MRLLTHNFLCCIQCQSFPLQLQATELEVLASEYNPEFIRTMLARMDYTYLVEAFNSLRSQKQDQVDAGNVLPEKLEDVDLSDDSRDLKAVHYAIQDVAIREGALRCPQCKREYPIREFIPDMIAAEH is the target, and QVQLQESGGGLVQAGGSLRLSCAASGSIPNFVLSGWYRQAPGKEREFVATIRPSGKTDYADSVKGRFTISRDNAKNTVYLQMNSLKPEDTAVYYCAVDVIALSYREEFTDYWGQGTQVTVSS is the starting binder, so both chains come first.The target is the multifunctional methyltransferase subunit TRM112 from Trypanosoma, a small protein that partners with and activates several methyltransferases. The binder is a nanobody, numbered sequentially along the chain shown. Every structure and every outcome below was computed, and none was measured in the laboratory.

The two are predicted to dock like this:
């Protein structure tokens, strides 16, 4: 699961947002850099929660997350130019970093959603 | 596939009100961000409002306090209540929804309505 997806996930039971993220296995998988796509996603994401989630992953998996990719604390401080260091750091955070194994937990109702093979199990099988 | 249909646009006097509706049909995706955007003649399309499934909302500064986005999950419909309308609010208003497929590739897709005209006369 990538942090782009995490930013849009709510608890399917109580709709709380964001979900608490625990990573047990993380991979960095290089992906195509598309600055127009990144700008489009920044306009739709909760940037504060992106920064919090990325910093949390860095503290959980310090040796696997590149320390040179630093997100500005506020969206207004992000340099939106095509080759900016800031925009490339956002790309790294939302597309290159992938949670292979872990869990999402609702802070309100405590329901847990496993992440297996990069896929969060968000399907309530009608039960 | 999500299909979106806007309604509720029209001509209104300055200071008036309109309520836009966006009905979604087809396969209803998980974890949809819903929103309203507008495009005035000769301008770029601009953000107006969004609502998350959690009920969390966000607004452009130019509409804060005048516009309210809401959602009726039973009807799969998103609304934009527009109060204290100004001539500057004249635009084509578009409904959009964002869908993320929970697959290995995590595909992001957006869907757009055809737009509805809002005209505010002075």

In the starting model, the nanobody sat on the target mainly through its third loop. There, I100 lay against the target's T5 and F8, L102 met L9 and M122, Y104 met F118, and F108 met M41. Two acids added polar contacts: D98 formed a salt bridge with the target's R44, and E106 reached M1, R2 and T5. From the first loop, F31 touched L9 and M122, while L33 touched F8 and R44. From the second, R52 hydrogen-bonded to the backbone of R44, and K56 paired with D46.

### Mutant 1: R52L + E106S

The first edit replaced R52, whose side chain hydrogen-bonded to the backbone of the target's R44. The second replaced E106, which lay against M1 and R2 and hydrogen-bonded to T5 and the backbone of R2.

This mutant was far inferior by the score, so the starting design was kept. Neither new side chain could be placed reliably. Serine carries no charge to offer the target's R2, a plausible part of the loss, but the two edits were not separated.

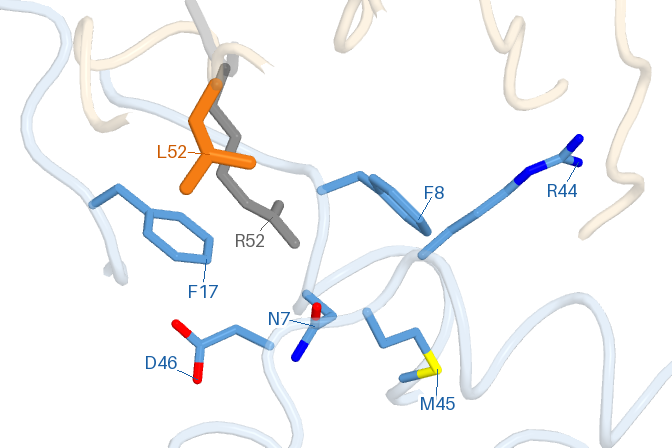
R52L laid onto the earlier design's pose, with the old side chain in gray, the new one in orange and the target's N7, F8, F17, R44, M45 and D46 in blue. These views use one predicted model apiece and draw its polar contacts as dashes; the text counts only contacts that most of the models share.

### Mutant 2: L33P + P53F

L33 rested on the target's F8 and R44. P53, in the second loop, made only slight contact with C10 and Q15.

The pair underperformed in silico, and the best design so far stayed as it was. Neither replacement had a dependable position in the model. Proline offers less greasy surface than leucine, which may have cost contact at 33, but the effect of P53F remains unknown.

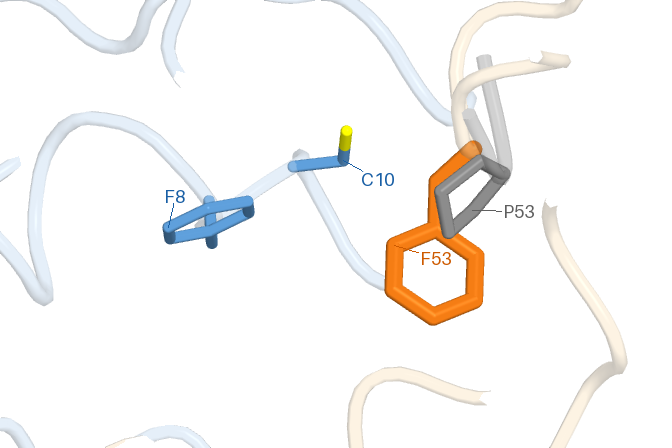
P53F laid onto the earlier design's pose, with the target's F8 and C10.

### Mutant 3: R52F + E106R

Both positions from the first mutant changed again. R52 still bonded to the backbone of the target's R44, and E106 still served M1, R2 and T5.

The modelled interface deteriorated badly, and the edits were dropped. Again the new side chains had no trustworthy placement. E106R put a positive charge where a negative one had faced the target's R2, so repulsion is a likely contributor, though R52F may have mattered too.

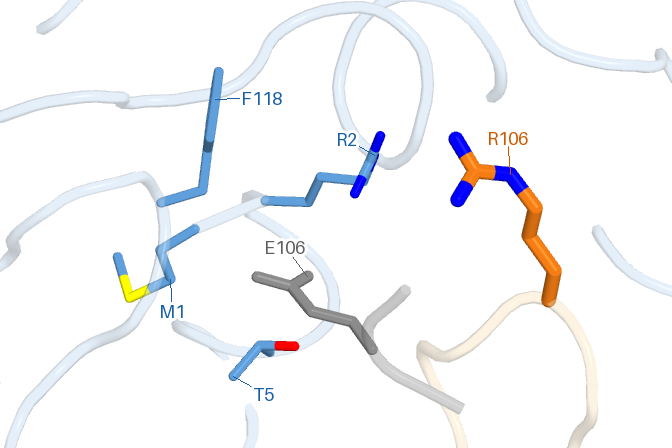
E106R laid onto the earlier design's pose, with the target's M1, R2, T5 and F118.

### Mutant 4: R52L + D98E

R52L returned with a different partner. D98 both lay against the target's R44 and formed a salt bridge with it; glutamate keeps the acid on a longer side chain.

This mutant outperformed the starting design in silico, and both edits were carried forward. L52 now lay against R44, and E98 kept the salt bridge. P29 gained a backbone-to-backbone hydrogen bond with the target's C10 and contacts with C10 and I12, while L33 lost its packing on R44 and E106 its bond to the backbone of R2. Removing a positive charge beside R44 may have helped, but the pair shares the credit.

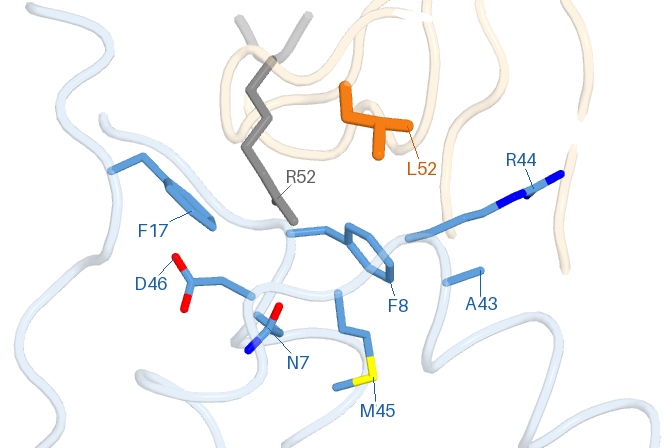
R52L, with the target's N7, F8, F17, A43, R44, M45 and D46.

### Mutant 5: Y104F

Y104 lay against the target's L29 and F118, and its backbone hydrogen-bonded to R2. The edit removed only the side chain's hydroxyl group.

The score barely moved, and Y104 was retained. F104 kept both L29 and F118 but no longer showed the backbone bond to R2. The preserved aromatic ring probably explains why so little changed.

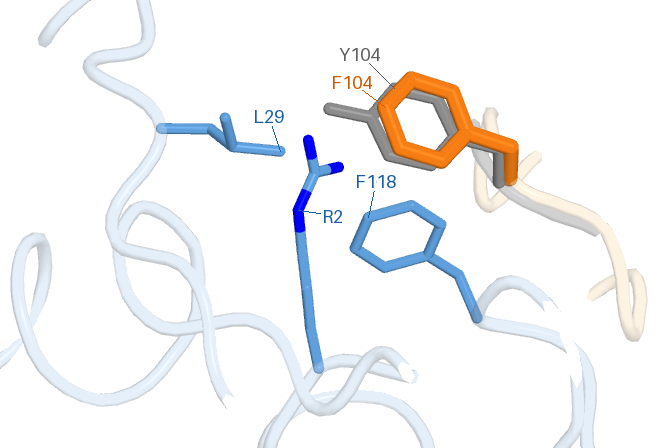
Y104F, with the target's R2, L29 and F118.

### Mutant 6: L52E + I100P

L52 lay against the target's R44, and I100 sat among L4, T5 and F8.

The double edit was computed to be strongly unfavorable, so neither change was kept. Neither new residue was placed with confidence. Proline has less greasy surface than isoleucine to cover L4 and F8, which may account for some of the loss. An acid near R44 looks reasonable on charge alone, so the contacts do not explain what L52E did.

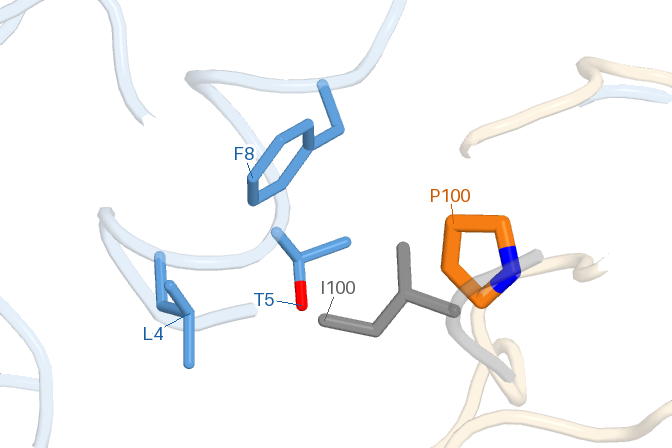
I100P, with the target's L4, T5 and F8.

### Mutant 7: L102P

This single edit changed L102, which rested on the target's M122.

It was far inferior by the score, and L102 stayed. P102 touched P120 instead of M122. N30 gained contact with L9 and V32 with R44, but P29 lost its bond to C10 and its packing on C10 and I12. Proline's smaller, more rigid side chain was probably a poor substitute for leucine here.

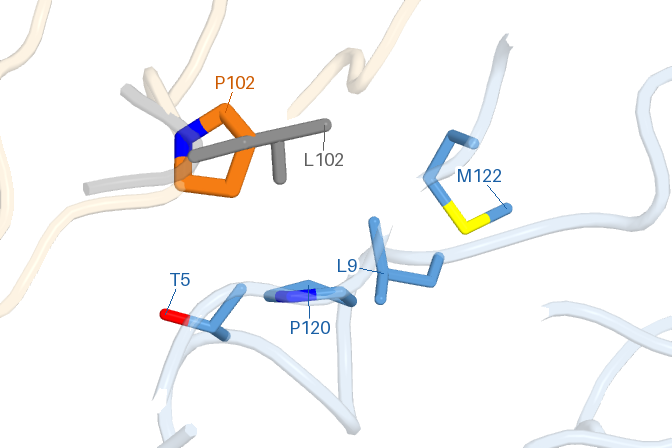
L102P, with the target's T5, L9, P120 and M122.

### Mutant 8: L33Y + Y104R

L33 now only grazed the target's R44. Y104 packed against L29 and F118, with its backbone bonded to R2.

The mutant underperformed in silico and was set aside. Y33 did settle against R44, but R104 kept only F118, losing L29 and the backbone bond to R2. A positive side chain near the target's R2 is a likely liability, though the edits were tested together.

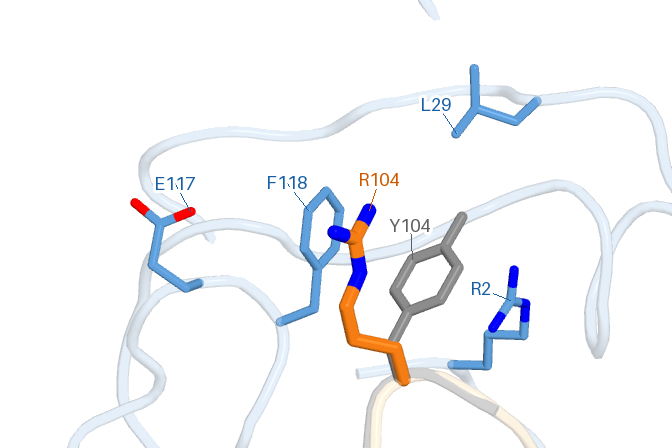
Y104R, with the target's R2, L29, E117 and F118.

### Mutant 9: P29L

P29 made a backbone-to-backbone hydrogen bond with the target's C10 and lay against C10, I12 and M122.

The modelled interface deteriorated sharply, and P29 was kept. The binder's new leucine touched only I12, and Y104 lost its backbone bond to R2. Extra greasy surface apparently did not make up for the lost hydrogen bonds.

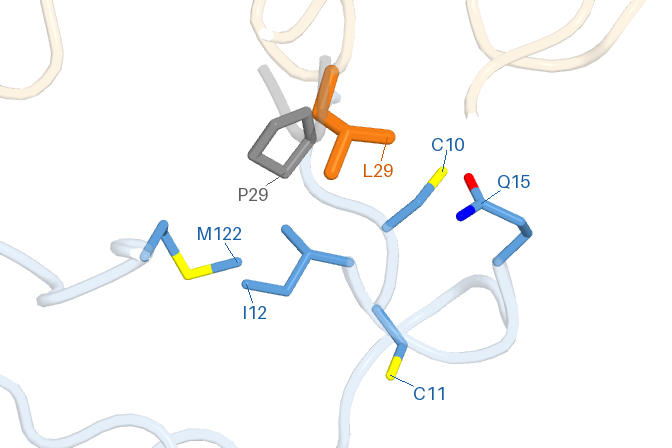
P29L, with the target's C10, C11, I12, Q15 and M122.

### Mutant 10: L33Y + L102R

L33Y came back, this time beside an edit to L102, which packed on the target's M122. L33 itself still made only light contact with R44.

The pair was computed to be very unfavorable, and the best design so far did not change. The model placed neither side chain reliably. A charged arginine is a poor match for greasy M122, a plausible reason for the drop, although L33Y was not isolated.

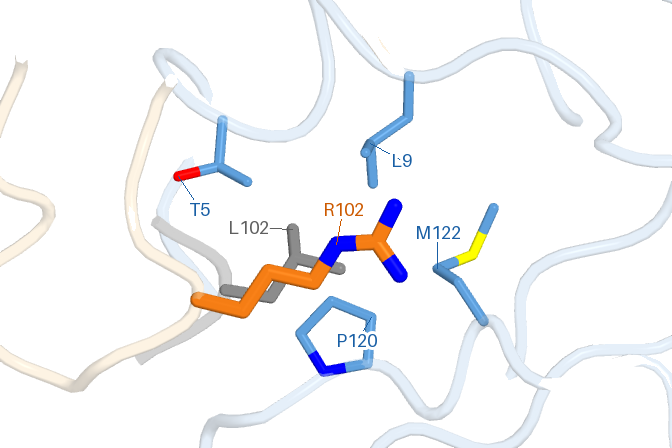
L102R, with the target's T5, L9, P120 and M122.

### Mutant 11: S103D + Y104L

S103 brushed the target's I119. Its neighbor Y104 packed on L29 and F118 and held R2 through a backbone hydrogen bond.

The mutant was superior by the score, and both edits were carried forward. D103 still only brushed I119. L104 kept the backbone bond to R2 and packed on R2 and F118, giving up L29. L102 gained P120, while P29 lost its packing on C10 and I100 its contact with T5. Leucine's greasy side chain suits F118, but the gain cannot be assigned to either edit.

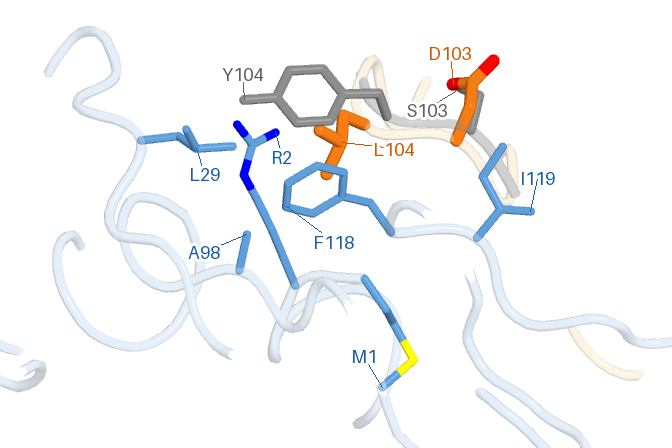
Y104L and S103D, with the target's M1, R2, L29, A98, F118 and I119.

### Mutant 12: L52T

L52, carried forward earlier, rested on the target's R44. This edit made it smaller and more polar.

Alone, it outperformed the best design so far in silico, and T52 was adopted. T52 still lay against R44. Nearby, S54 gained contact with F17 and K56 a hydrogen bond to the backbone of M45, while N76 lost its bond to Q15. A small polar side chain may simply suit charged R44 better than a greasy one.

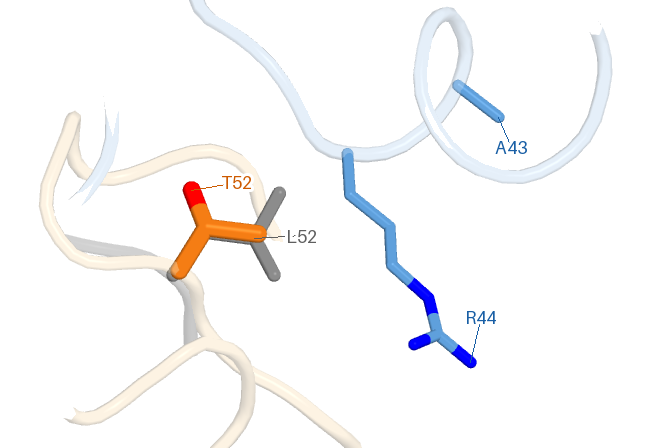
L52T, with the target's A43 and R44.

### Mutant 13: V32P + L104I

V32 packed on the target's F8. L104 packed on R2 and F118, and its backbone bonded to R2.

The modelled interface became far worse, and both edits were rejected. P32 kept F8, but I104 kept only F118. N30 gained L9, yet S27 lost its hydrogen bonds to Q15 and the backbone of I12, and E106 lost its packing on L4. Those missing polar contacts plausibly contributed, but the pair does not show which edit was responsible.

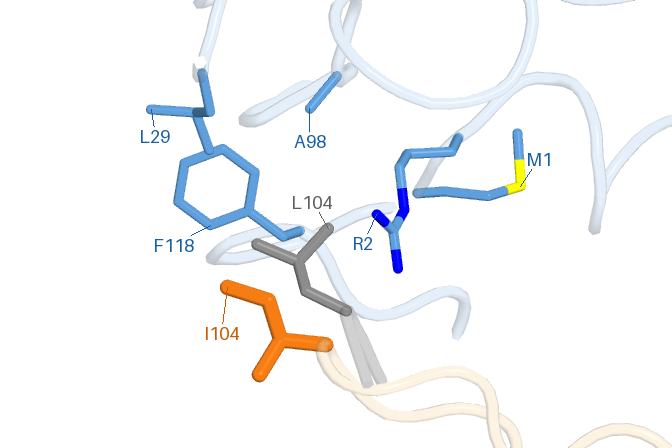
L104I, with the target's M1, R2, L29, A98 and F118.

### Mutant 14: L104P + F108I

L104 held the target's R2 and F118 as before, and F108 lay against F37 and M41.

This combination was far inferior by the score and was not kept. The whole binder shifted on the target. P104 retained the backbone bond to R2 and touched R2, L29 and F118, while I108 kept F37 but lost M41. F31, L33 and T52 gained contacts with L9 or F8, but S27 lost its bonds to I12 and Q15, and P29 its bond to C10. Isoleucine's smaller, non-aromatic side chain may have anchored the loop less well.

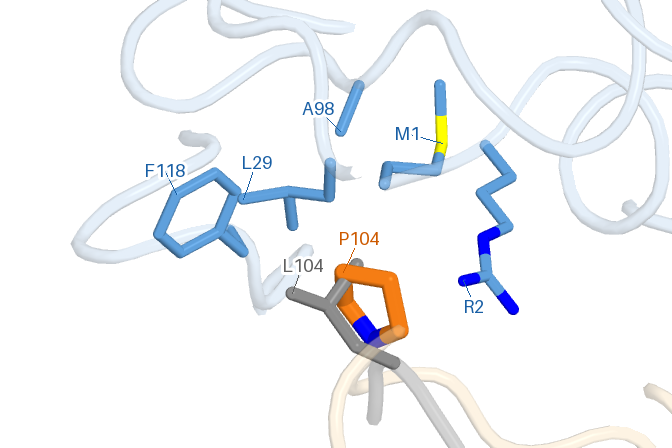
L104P, with the target's M1, R2, L29, A98 and F118.

### Mutant 15: L102M + L104Y

L102 packed on the target's P120 and M122. L104 packed on R2 and F118, with its backbone bonded to R2; the edit restored the original tyrosine there.

The mutant underperformed in silico by a wide margin, so both leucines remained. M102 kept its two contacts, but Y104 kept only F118. E106 regained a bond to the backbone of R2, while S27 lost its bonds to I12 and Q15 and E106 its packing on L4. The lost polar contacts may explain part of the result.

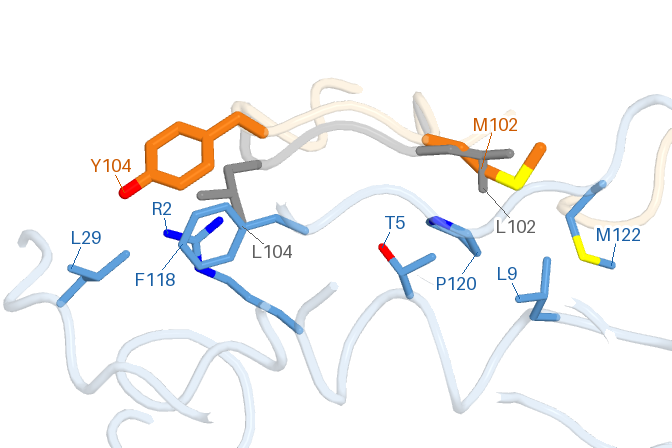
L102M and L104Y, with the target's R2, T5, L9, L29, F118, P120 and M122.

### Mutant 16: L33P + D103L

L33 made slight contact with the target's R44, and D103 with I119.

The pair was computed to be highly unfavorable and was discarded. Neither new side chain had a reliable position. The original contacts were too light to explain so large a drop, and the edits were not separated.

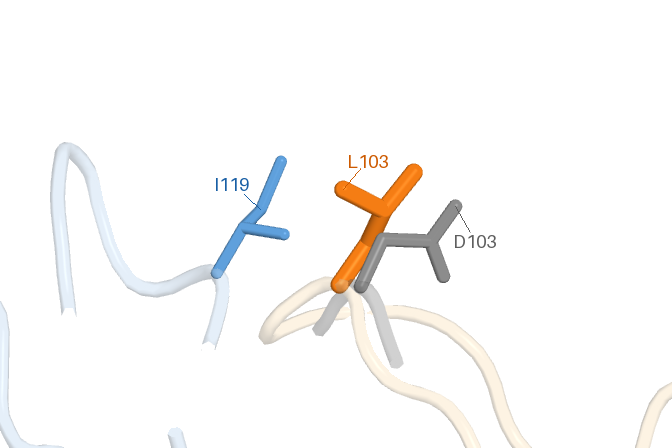
D103L, with the target's I119.

### The final design

The best design overall was the one reached with L52T. It differs from the start by R52T, D98E, S103D and Y104L, and its predicted improvement over the start was large.

Final binder: QVQLQESGGGLVQAGGSLRLSCAASGSIPNFVLSGWYRQAPGKEREFVATITPSGKTDYADSVKGRFTISRDNAKNTVYLQMNSLKPEDTAVYYCAVEVIALDLREEFTDYWGQGTQVTVSS

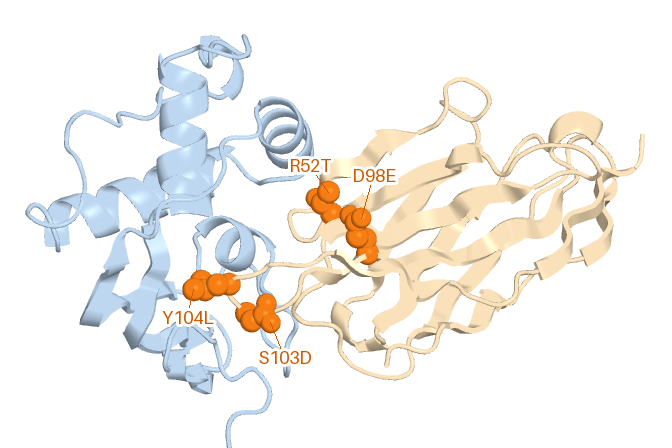
The whole final complex, with the target in pale blue, the binder in pale orange and the side chains that differ from the start as orange spheres.

### What this target wants from a binder

The predictions favor a greasy third loop flanked by well-placed polar contacts. In the final model, I100 covers the target's L4, L102 covers P120 and M122, L104 covers F118, and F108 covers F37 and M41. Leucine at 102 has the firmest support: proline alone was far worse, and arginine and methionine both failed in pairs. At 104, leucine came in with S103D, so its own share is unproven; phenylalanine matched tyrosine in the earlier design.

The target's two arginines favor acids. E98 pairs with R44, and E106 pairs with R2 and also bonds to T5. Replacing E106 with serine or arginine went with large losses, though always alongside a change at 52. At 52 itself, beside R44, small and polar threonine beat leucine in a direct comparison.

In the first loop, P29 is worth keeping for its backbone bond to C10, since leucine alone was far worse. S27, bonded to Q15 and the backbone of I12, lost those bonds in several poor mutants, which is suggestive rather than proof.

What to avoid is new proline in the contact loops, which lost every time, though only L102P was tested alone. Positive charge near R2 and at 102 also looks risky. Position 33 remains unsettled, because its edits always came with another.